# A nanobody against an actinomycete 2Fe-2S domain

The binder covers a patch of short strands and loops, along with a neighbouring helix, where exposed leucines sit among charged and polar side chains. This surface belongs to a 2Fe-2S iron-sulfur cluster binding domain-containing protein from Actinomycetes. The binder is a nanobody (VHH) that reaches it with all three CDR loops and part of its framework.

Target sequence: MAIVTVDPSGEEIYLPADQTVLGGLYAAGYAYTIGCRRGGCGVCKVDLLEGGVTYDHPVADDVLSREERQEGVCLTCRAVPDGDITVRFRSGSLRLVQPLLRSLNEKSRLQAAASAPQPKE

Starting design: QVQLQESGGGLVQTGGSLRLSCKASGRTSSIARMAWSRQAPGKQREFVASISWILGRAYYSGSVKGRFTVSRDNAKETVYLQMNDLKPEDSAVYYCAAISLTYSESYYEYKFYWGRGTQVTVSS

This is the structural model for those sequences.
Amino acid sequence: MAIVTVDPSGEEIYLPADQTVLGGLYAAGYAYTIGCRRGGCGVCKVDLLEGGVTYDHPVADDVLSREERQEGVCLTCRAVPDGDITVRFRSGSLRLVQPLLRSLNEKSRLQAAASAPQPKE
Amino acid sequence: QVQLQESGGGLVQTGGSLRLSCKASGRTSSIARMAWSRQAPGKQREFVASISWILGRAYYSGSVKGRFTVSRDNAKETVYLQMNDLKPEDSAVYYCAAISLTYSESYYEYKFYWGRGTQVTVSS
């Protein structure tokens, strides 16, 4: 499990274990701008500002270039957090579409915060 | 492995300035980004600032933007946090962190490493 913090807004979103960043945002009631369905908008890419991720499958260089990897760009549709992370969206916007899911996610986040913090690696 | 050592913490009065340093060692050629975070007593750890290693692109949390400046010296393998106009709410243990790009077989990942932290106390 992990807390994903969205910079600069400060939104803190609880992710269950083994959830991709994008999948977790959807489960918490958020969506990206709907009009970008063809992959050219960069909606899946964010700057990873803090924390680590793993990818569940290989990522091709034409999808995420070596230069982007060296700059810490994260492919949210494939990246699984390894502990808490902080991300900043490169383009597009995050829109709350399901407030009940957000409220449930906030309860889960607060319950997780009441227990011991995630240990350092 | 990347090891991180913070320094420069201390006691300072409201309105004052302090400069933190973080020396990286080990497999530093794989570092993609360096970051600062902080944790005050009774609060969760929060992001402060991040800087990309090669291009030097900096990002700041809203709470410190305009007051703090992150910078790096690649030759010394060191990142700095210049903290100006300090406020009592800036009091915390400040942690340096590194995001390291690693490869295994057919994929890559970002590994995250923490320092031990340095205490900053801002008195009113």
């Amino acid at each position: 499990m992990a807390i994903v913090t969205v910079d600069p807004s400060g939104e803190e979103i609880y992710l269950p274990a083994d959830q991709t960043v994008l999948g977790g945002l959807y489960a918490a009631g958020y969506a990206y701008t709907i009009g970008c369905r063809r992959g050219g908008c960069g909606v899946c890419k964010v700057d990873l500002l803090e924390g680590g991720v793993t990818y569940d499958h290989p990522v091709a260089d034409d999808v995420l270039s070596r230069e982007e990897r060296q700059e810490g760009v994260c492919l949210t549709c494939r990246a699984v957090p390894d502990g808490d992370i902080t991300v900043r969206f490169r383009s597009g916007s995050l829109r709350l579409v399901q407030p009940l899911l957000r409220s449930l996610n906030e309860k889960s986040r607060l319950q997780a915060a009441a227990s011991a913090p995630q240990p350092k690696e | 492995q990347v090891q991180l050592q913070e320094s420069g913490g201390g006691l300072v009065q409201t309105g004052g300035s302090l400069r933190l340093s973080c020396k990286a060692s080990g497999r530093t050629s794989s570092i993609a980004r360096m970051a600062w975070s902080r944790q005050a007593p009774g609060k969760q750890r929060e992001f402060v600032a991040s800087i990309s290693w090669i291009l030097g692109r900096a990002y700041y949390s809203g709470s410190v933007k305009g007051r703090f400046t992150v910078s790096r010296d690649n030759a010394k393998e060191t990142v700095y946090l210049q903290m100006n106009d300090l406020k009592p709410e800036d009091s915390a243990v400040y942690y340096c962190a590194a995001i390291s790009l690693t490869y295994s077989e057919s994929y890559y990942e970002y590994k995250f490493y923490w320092g031990r932290g340095t205490q900053v106390t801002v008195s009113s």

Numbering runs sequentially along each chain and follows no antibody scheme. All structures and binding outcomes here are computed, not measured. Each round makes one mutation in the running best, which is initially the starting design.

## CDR3 and the target backbone

Round 1 changes S to R at position 104, a CDR3 site with no lasting contact with the target. For this variant, the predicted strength of binding persists at about the same level, and the mutation is not kept. The arginine finds no stable partner either, which probably explains why its size and charge matter little.

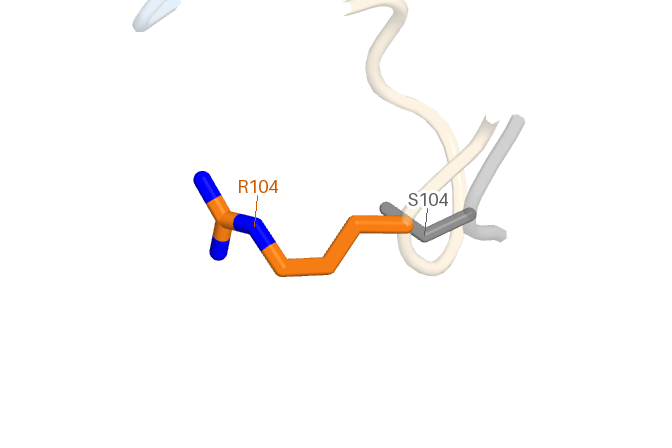
S to R at position 104, with the old side chain gray and the new one orange; target residues, blue in the close-ups, are too distant to appear here. Only one of the repeated predictions is pictured each time, with dashes for its possible hydrogen bonds; some don't hold up in repeat predictions, and the text doesn't count them.

Round 2 changes Y to I at position 110 in CDR3. The tyrosine lies against target L48, V53, R69, G72 and V73, pairs its backbone with that of V53, and hydrogen bonds to the backbones of R69 and V73. In this mutant, predicted target binding is greatly diminished, so the tyrosine stays. The variant cannot be placed reliably on the target. A branched aliphatic side chain is probably a poor substitute for a flat ring with a polar group.

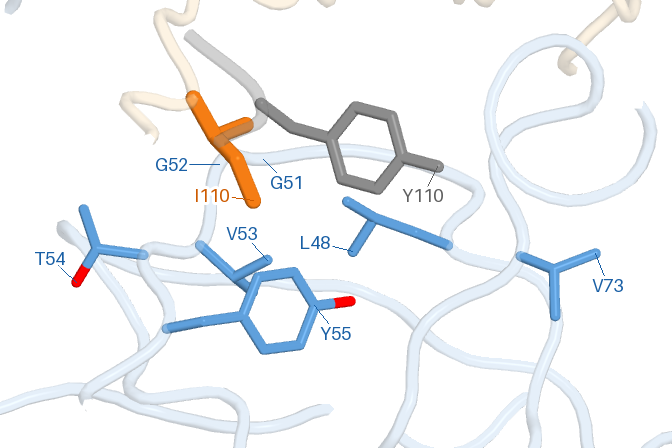
Y to I at position 110, overlaid on the earlier pose, with target L48, G51 through Y55, and V73.

## The target helix and the loop beside it

Round 3 changes S to A at position 52 in CDR2, where the serine hydrogen bonds to target E71. The mutation is expected to weaken binding and is dropped. Its pose is uncertain, but alanine differs only in lacking the hydroxyl, so the missing hydrogen bond is the likely cost.

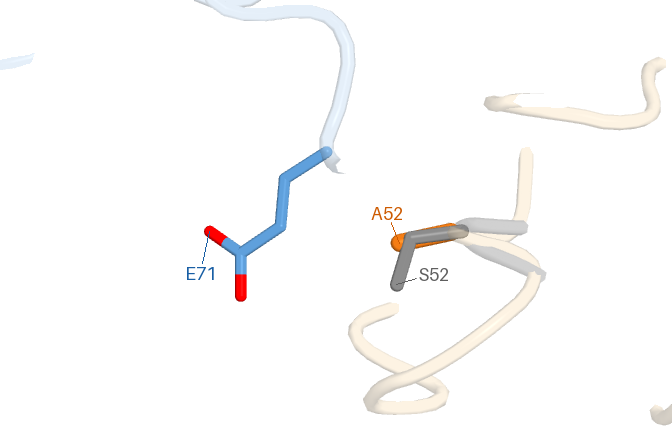
S to A at position 52, with target E71.

Round 4 changes Y to F at position 108 in CDR3, whose ring rests on target Y55, L64 and R69. In this variant, the modelled bond with the target is stronger than in the running best, and F108 is carried forward. The phenylalanine retains those neighbours and adds target V59. This largely nonpolar patch seems to prefer a ring without a hydroxyl, a group that is costly to bury unpaired.

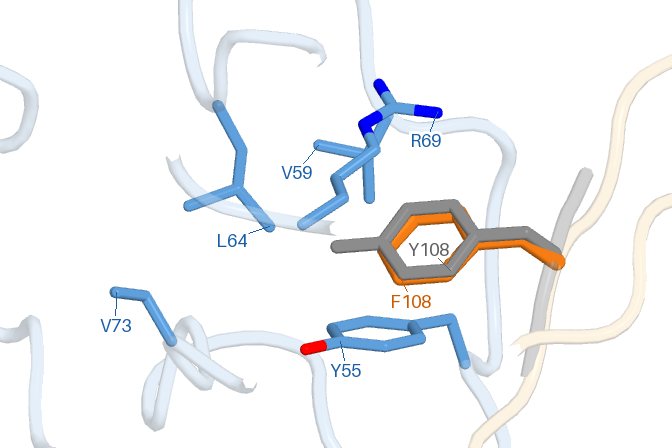
Y to F at position 108, with target Y55, V59, L64, R69 and V73.

Round 5 changes R to P at position 33 in CDR1. The arginine hydrogen bonds to the backbones of target L48 and E71 and leans on L49. Here the computed call is that binding is sharply down, so R33 stays. No dependable pose emerges. Proline cannot donate the hydrogen bonds that bridge the target's strand and helix, and it may also distort the loop.

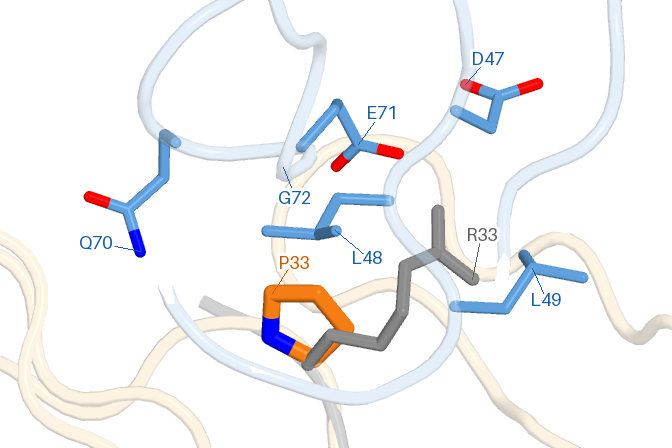
R to P at position 33, overlaid on the earlier pose, with target D47 through L49 and Q70 through G72.

Round 6 changes F to P at position 108, replacing the ring that meets target Y55, V59, L64 and R69. With proline, the binder's predicted hold on the target loosens, and F108 remains. Of those partners, proline keeps only R69. Elsewhere, binder I31 and I54 lose their contacts with target Q70, and binder I99 loses target L49. Removing the ring and constraining the backbone may shift how the whole binder sits.

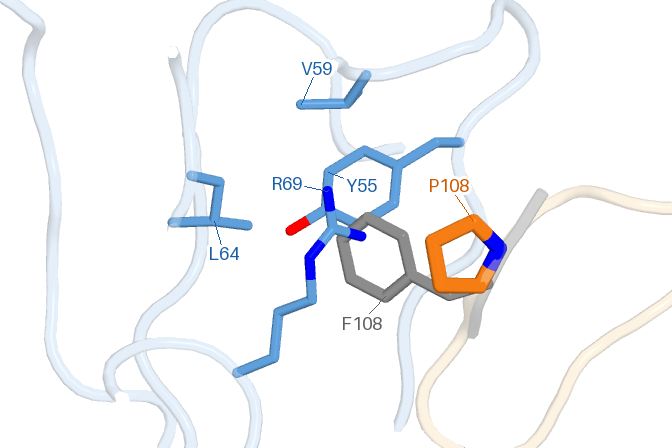
F to P at position 108, with target Y55, V59, L64 and R69.

Round 7 changes L to K at position 55 in CDR2. The leucine touches target E71 and hydrogen bonds to it through its own backbone. For the lysine variant, computed binding strength holds roughly steady, and L55 stays. Lysine preserves both interactions and adds a salt bridge to target E67. Competition from water may leave that bridge with little net value.

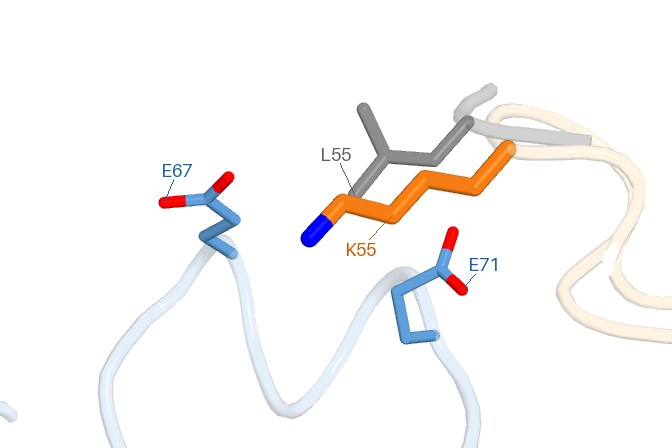
L to K at position 55, with target E67 and E71.

## The target's glycine turn

Round 8 changes I to T at position 99 in CDR3, where the isoleucine contacts target L48, L49 and E50. In this mutant, predicted target binding is enhanced, and T99 joins the running best. Threonine trades those contacts for a hydrogen bond to the backbone of target G51. Binder A35 now meets target E50, and binder Y110 meets target G52. The smaller, polar side chain plausibly lets the binder settle closer to the turn.

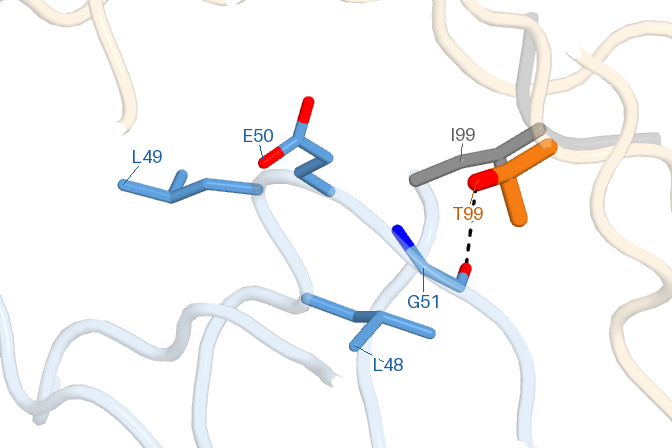
I to T at position 99, with target L48, L49, E50 and G51.

Round 9 changes Y to H at position 110. The tyrosine now touches target L48, G52, V53, R69, G72 and V73, and hydrogen bonds to the backbones of V53, R69 and V73. The mutation is expected to improve binding, and H110 is adopted.

Histidine still lies against target L48, V53 and G72 and keeps the hydrogen bonds to V53 and R69. Its own footprint is smaller, but binder L101 gains contact with target Q70, and binder Y103 with target R66 and R69. A compact polar ring may preserve interactions that isoleucine cannot while letting the rest of CDR3 approach the helix.

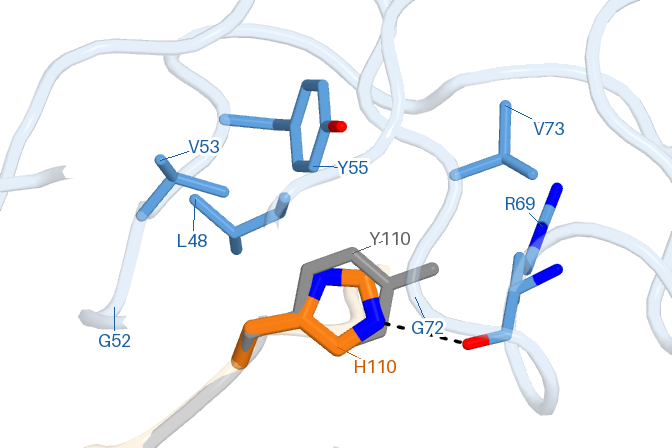
Y to H at position 110, with target L48, G52, V53, Y55, R69, G72 and V73.

## The helix face and adjoining strands

Round 10 changes A to D at position 32 in CDR1, where the alanine sits against target Q70. In this variant, the modelled bond with the target is far weaker than in the running best, and A32 stays. There is no trustworthy pose to inspect. A larger, charged group may be hard to accommodate so near the end of the helix.

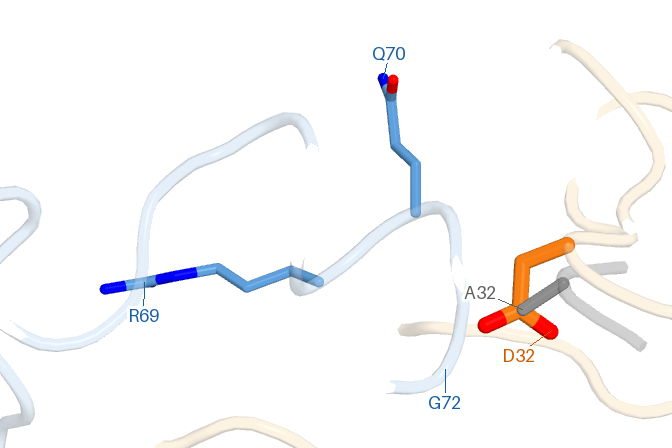
A to D at position 32, with target R69, Q70 and G72.

Round 11 again changes L to K at position 55, now alongside binder T99 and H110. The leucine still has its contact and backbone hydrogen bond with target E71. The computed call is that binding is about flat, and lysine is not kept. It reproduces those interactions, this time without the salt bridge. Both lysine rounds suggest that the backbone matters more here than the side chain.

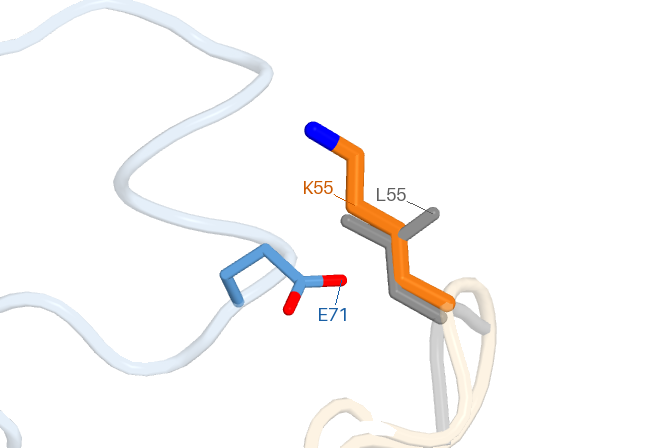
L to K at position 55, with target E71.

Round 12 changes E to Y at position 109 in CDR3, which rests against target T54. With tyrosine, the binder's predicted hold is essentially unchanged, so E109 stays. The ring touches the same threonine and nothing new, suggesting that neither charge nor aromatic bulk decides much here.

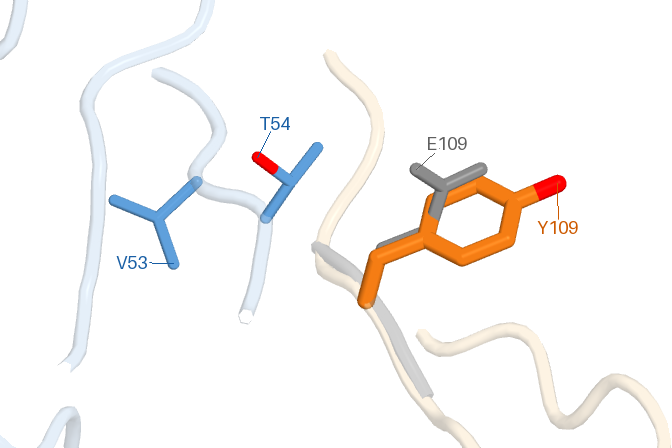
E to Y at position 109, with target V53 and T54.

Round 13 changes Y to F at position 103 in CDR3. The tyrosine lies along target R66 and R69 and hydrogen bonds to R66. For this variant, the predicted strength of binding shrinks, and Y103 is retained. Phenylalanine only grazes target R69, and binder S106 loses contact with target P58. The hydroxyl probably anchors the ring among the arginines, so the substitution favored at position 108 is costly in this more polar setting.

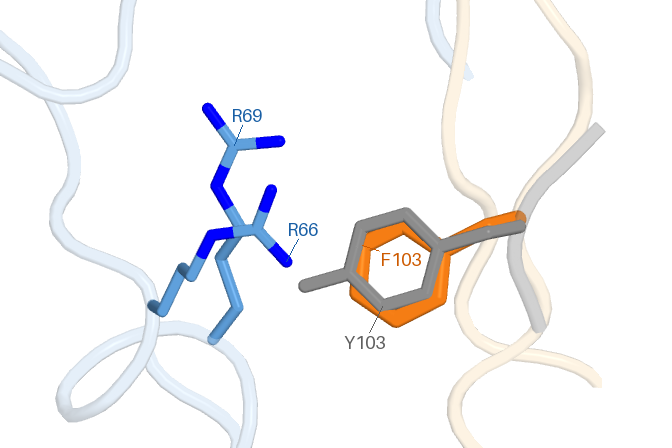
Y to F at position 103, with target R66 and R69.

Round 14 changes R to G at position 33, removing the side chain that touches target L49 and bonds to the backbones of L48 and E71. In this mutant, computed target binding is severely diminished, and R33 stays. The binder has no well-defined placement. Since flexible glycine and rigid proline both fare badly, losing the arginine is the likeliest shared cause.

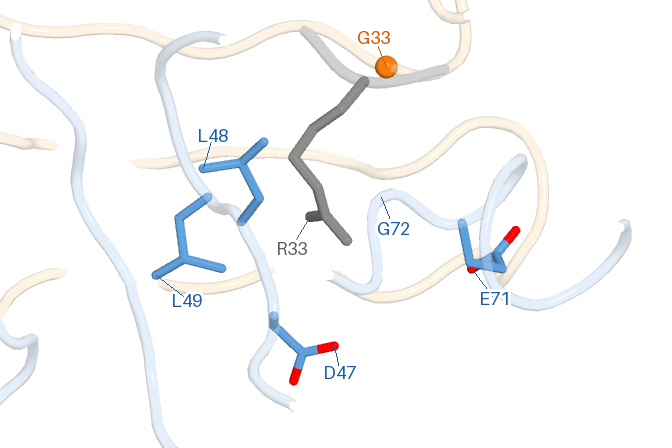
R to G at position 33, overlaid on the earlier pose, with target D47, L48, L49, E71 and G72.

## Aromatic contacts of CDR3 and CDR2

Round 15 changes F to Y at position 108, restoring the starting residue where phenylalanine meets target Y55, V59, L64 and R69. The mutation is expected to weaken binding greatly, so F108 stays. The tyrosine makes no stable target contact, although it did in the starting design. With T99 and H110 present, the binder may have less room to accommodate the hydroxyl.

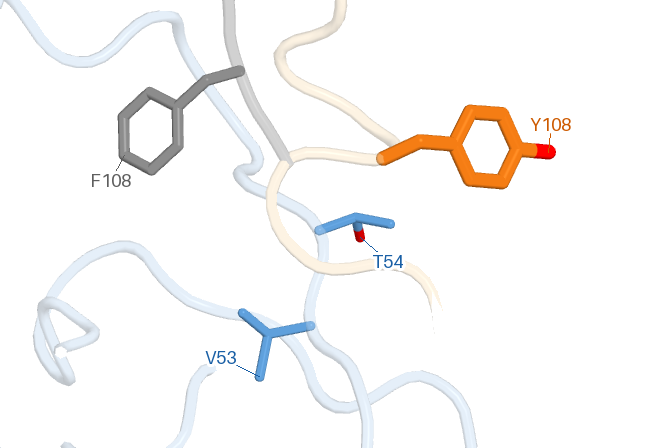
F to Y at position 108, with the old binder overlaid on the new pose beside target V53 and T54.

Round 16 changes F to Q at position 112 in CDR3, whose ring covers target E50 and G51. In this variant, the modelled bond with the target is about as strong as in the running best, and F112 remains. Glutamine keeps only the contact with G51, so the ring's contact with E50 appears dispensable.

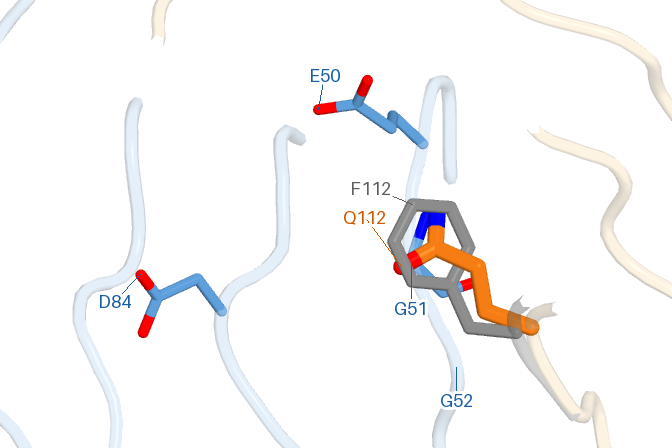
F to Q at position 112, with target E50, G51, G52 and D84.

Round 17 changes Y to R at position 59 in CDR2. The tyrosine nestles against target D47, L49 and R88 and hydrogen bonds to D47. Here the computed call is that binding is steeply down, and Y59 stays. The variant yields no reliable pose. Arginine could in principle pair with target D47, but it probably sacrifices the ring's fit and brings positive charge near target R88 and R90.

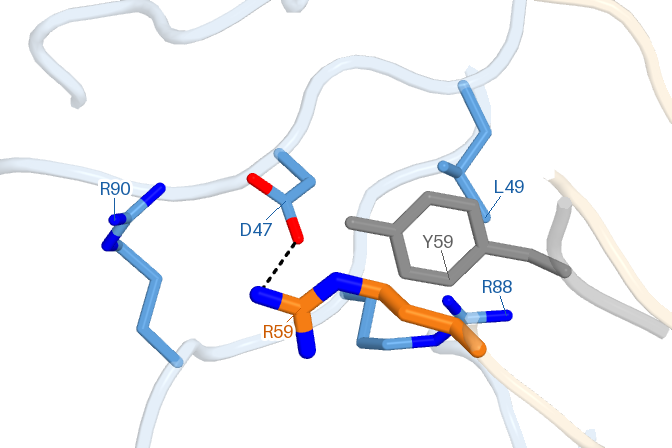
Y to R at position 59, with target D47, L49, R88 and R90.

## The whole interface

The overall best design carries I to T at position 99, Y to F at position 108 and Y to H at position 110. It is predicted to bind far better than the starting design, and its interface is modelled with confidence.

Final design: QVQLQESGGGLVQTGGSLRLSCKASGRTSSIARMAWSRQAPGKQREFVASISWILGRAYYSGSVKGRFTVSRDNAKETVYLQMNDLKPEDSAVYYCAATSLTYSESYFEHKFYWGRGTQVTVSS

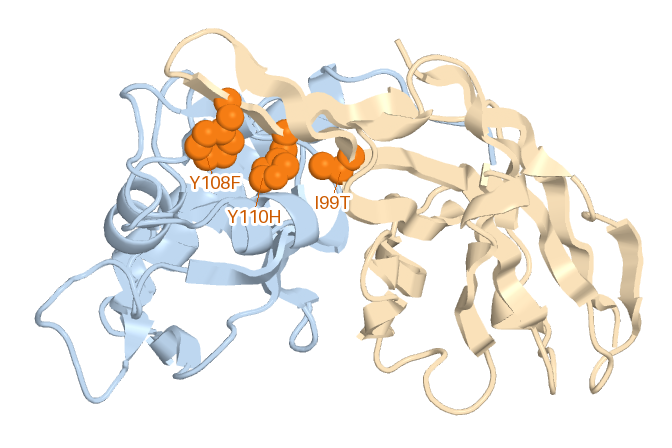
The final complex, with the target pale blue, the binder pale orange and the side chains that differ from the start as orange spheres.

In CDR3, the predictions favor a small hydrogen-bonding threonine at position 99 beside target G51, and a nonpolar phenylalanine ring at 108 against target Y55, V59 and L64. They also favor a tyrosine at 103 to engage target R66, and a polar ring at 110, preferably histidine, beside target V53 and the backbone of R69.

In CDR1 and CDR2, they favor keeping the small A32 against target Q70, R33 bridging the target backbone, the S52 hydroxyl on target E71, and Y59 over target D47, L49 and R88. Binder positions 55, 104, 109 and 112 tolerate the substitutions tried but show no clear predicted gain, even with an added salt bridge.

The predictions argue against aspartate at binder position 32, arginine at 59, proline or tyrosine at 108, and isoleucine at 110. They likewise disfavor giving up the arginine at 33 or the hydroxyls at 52 and 103.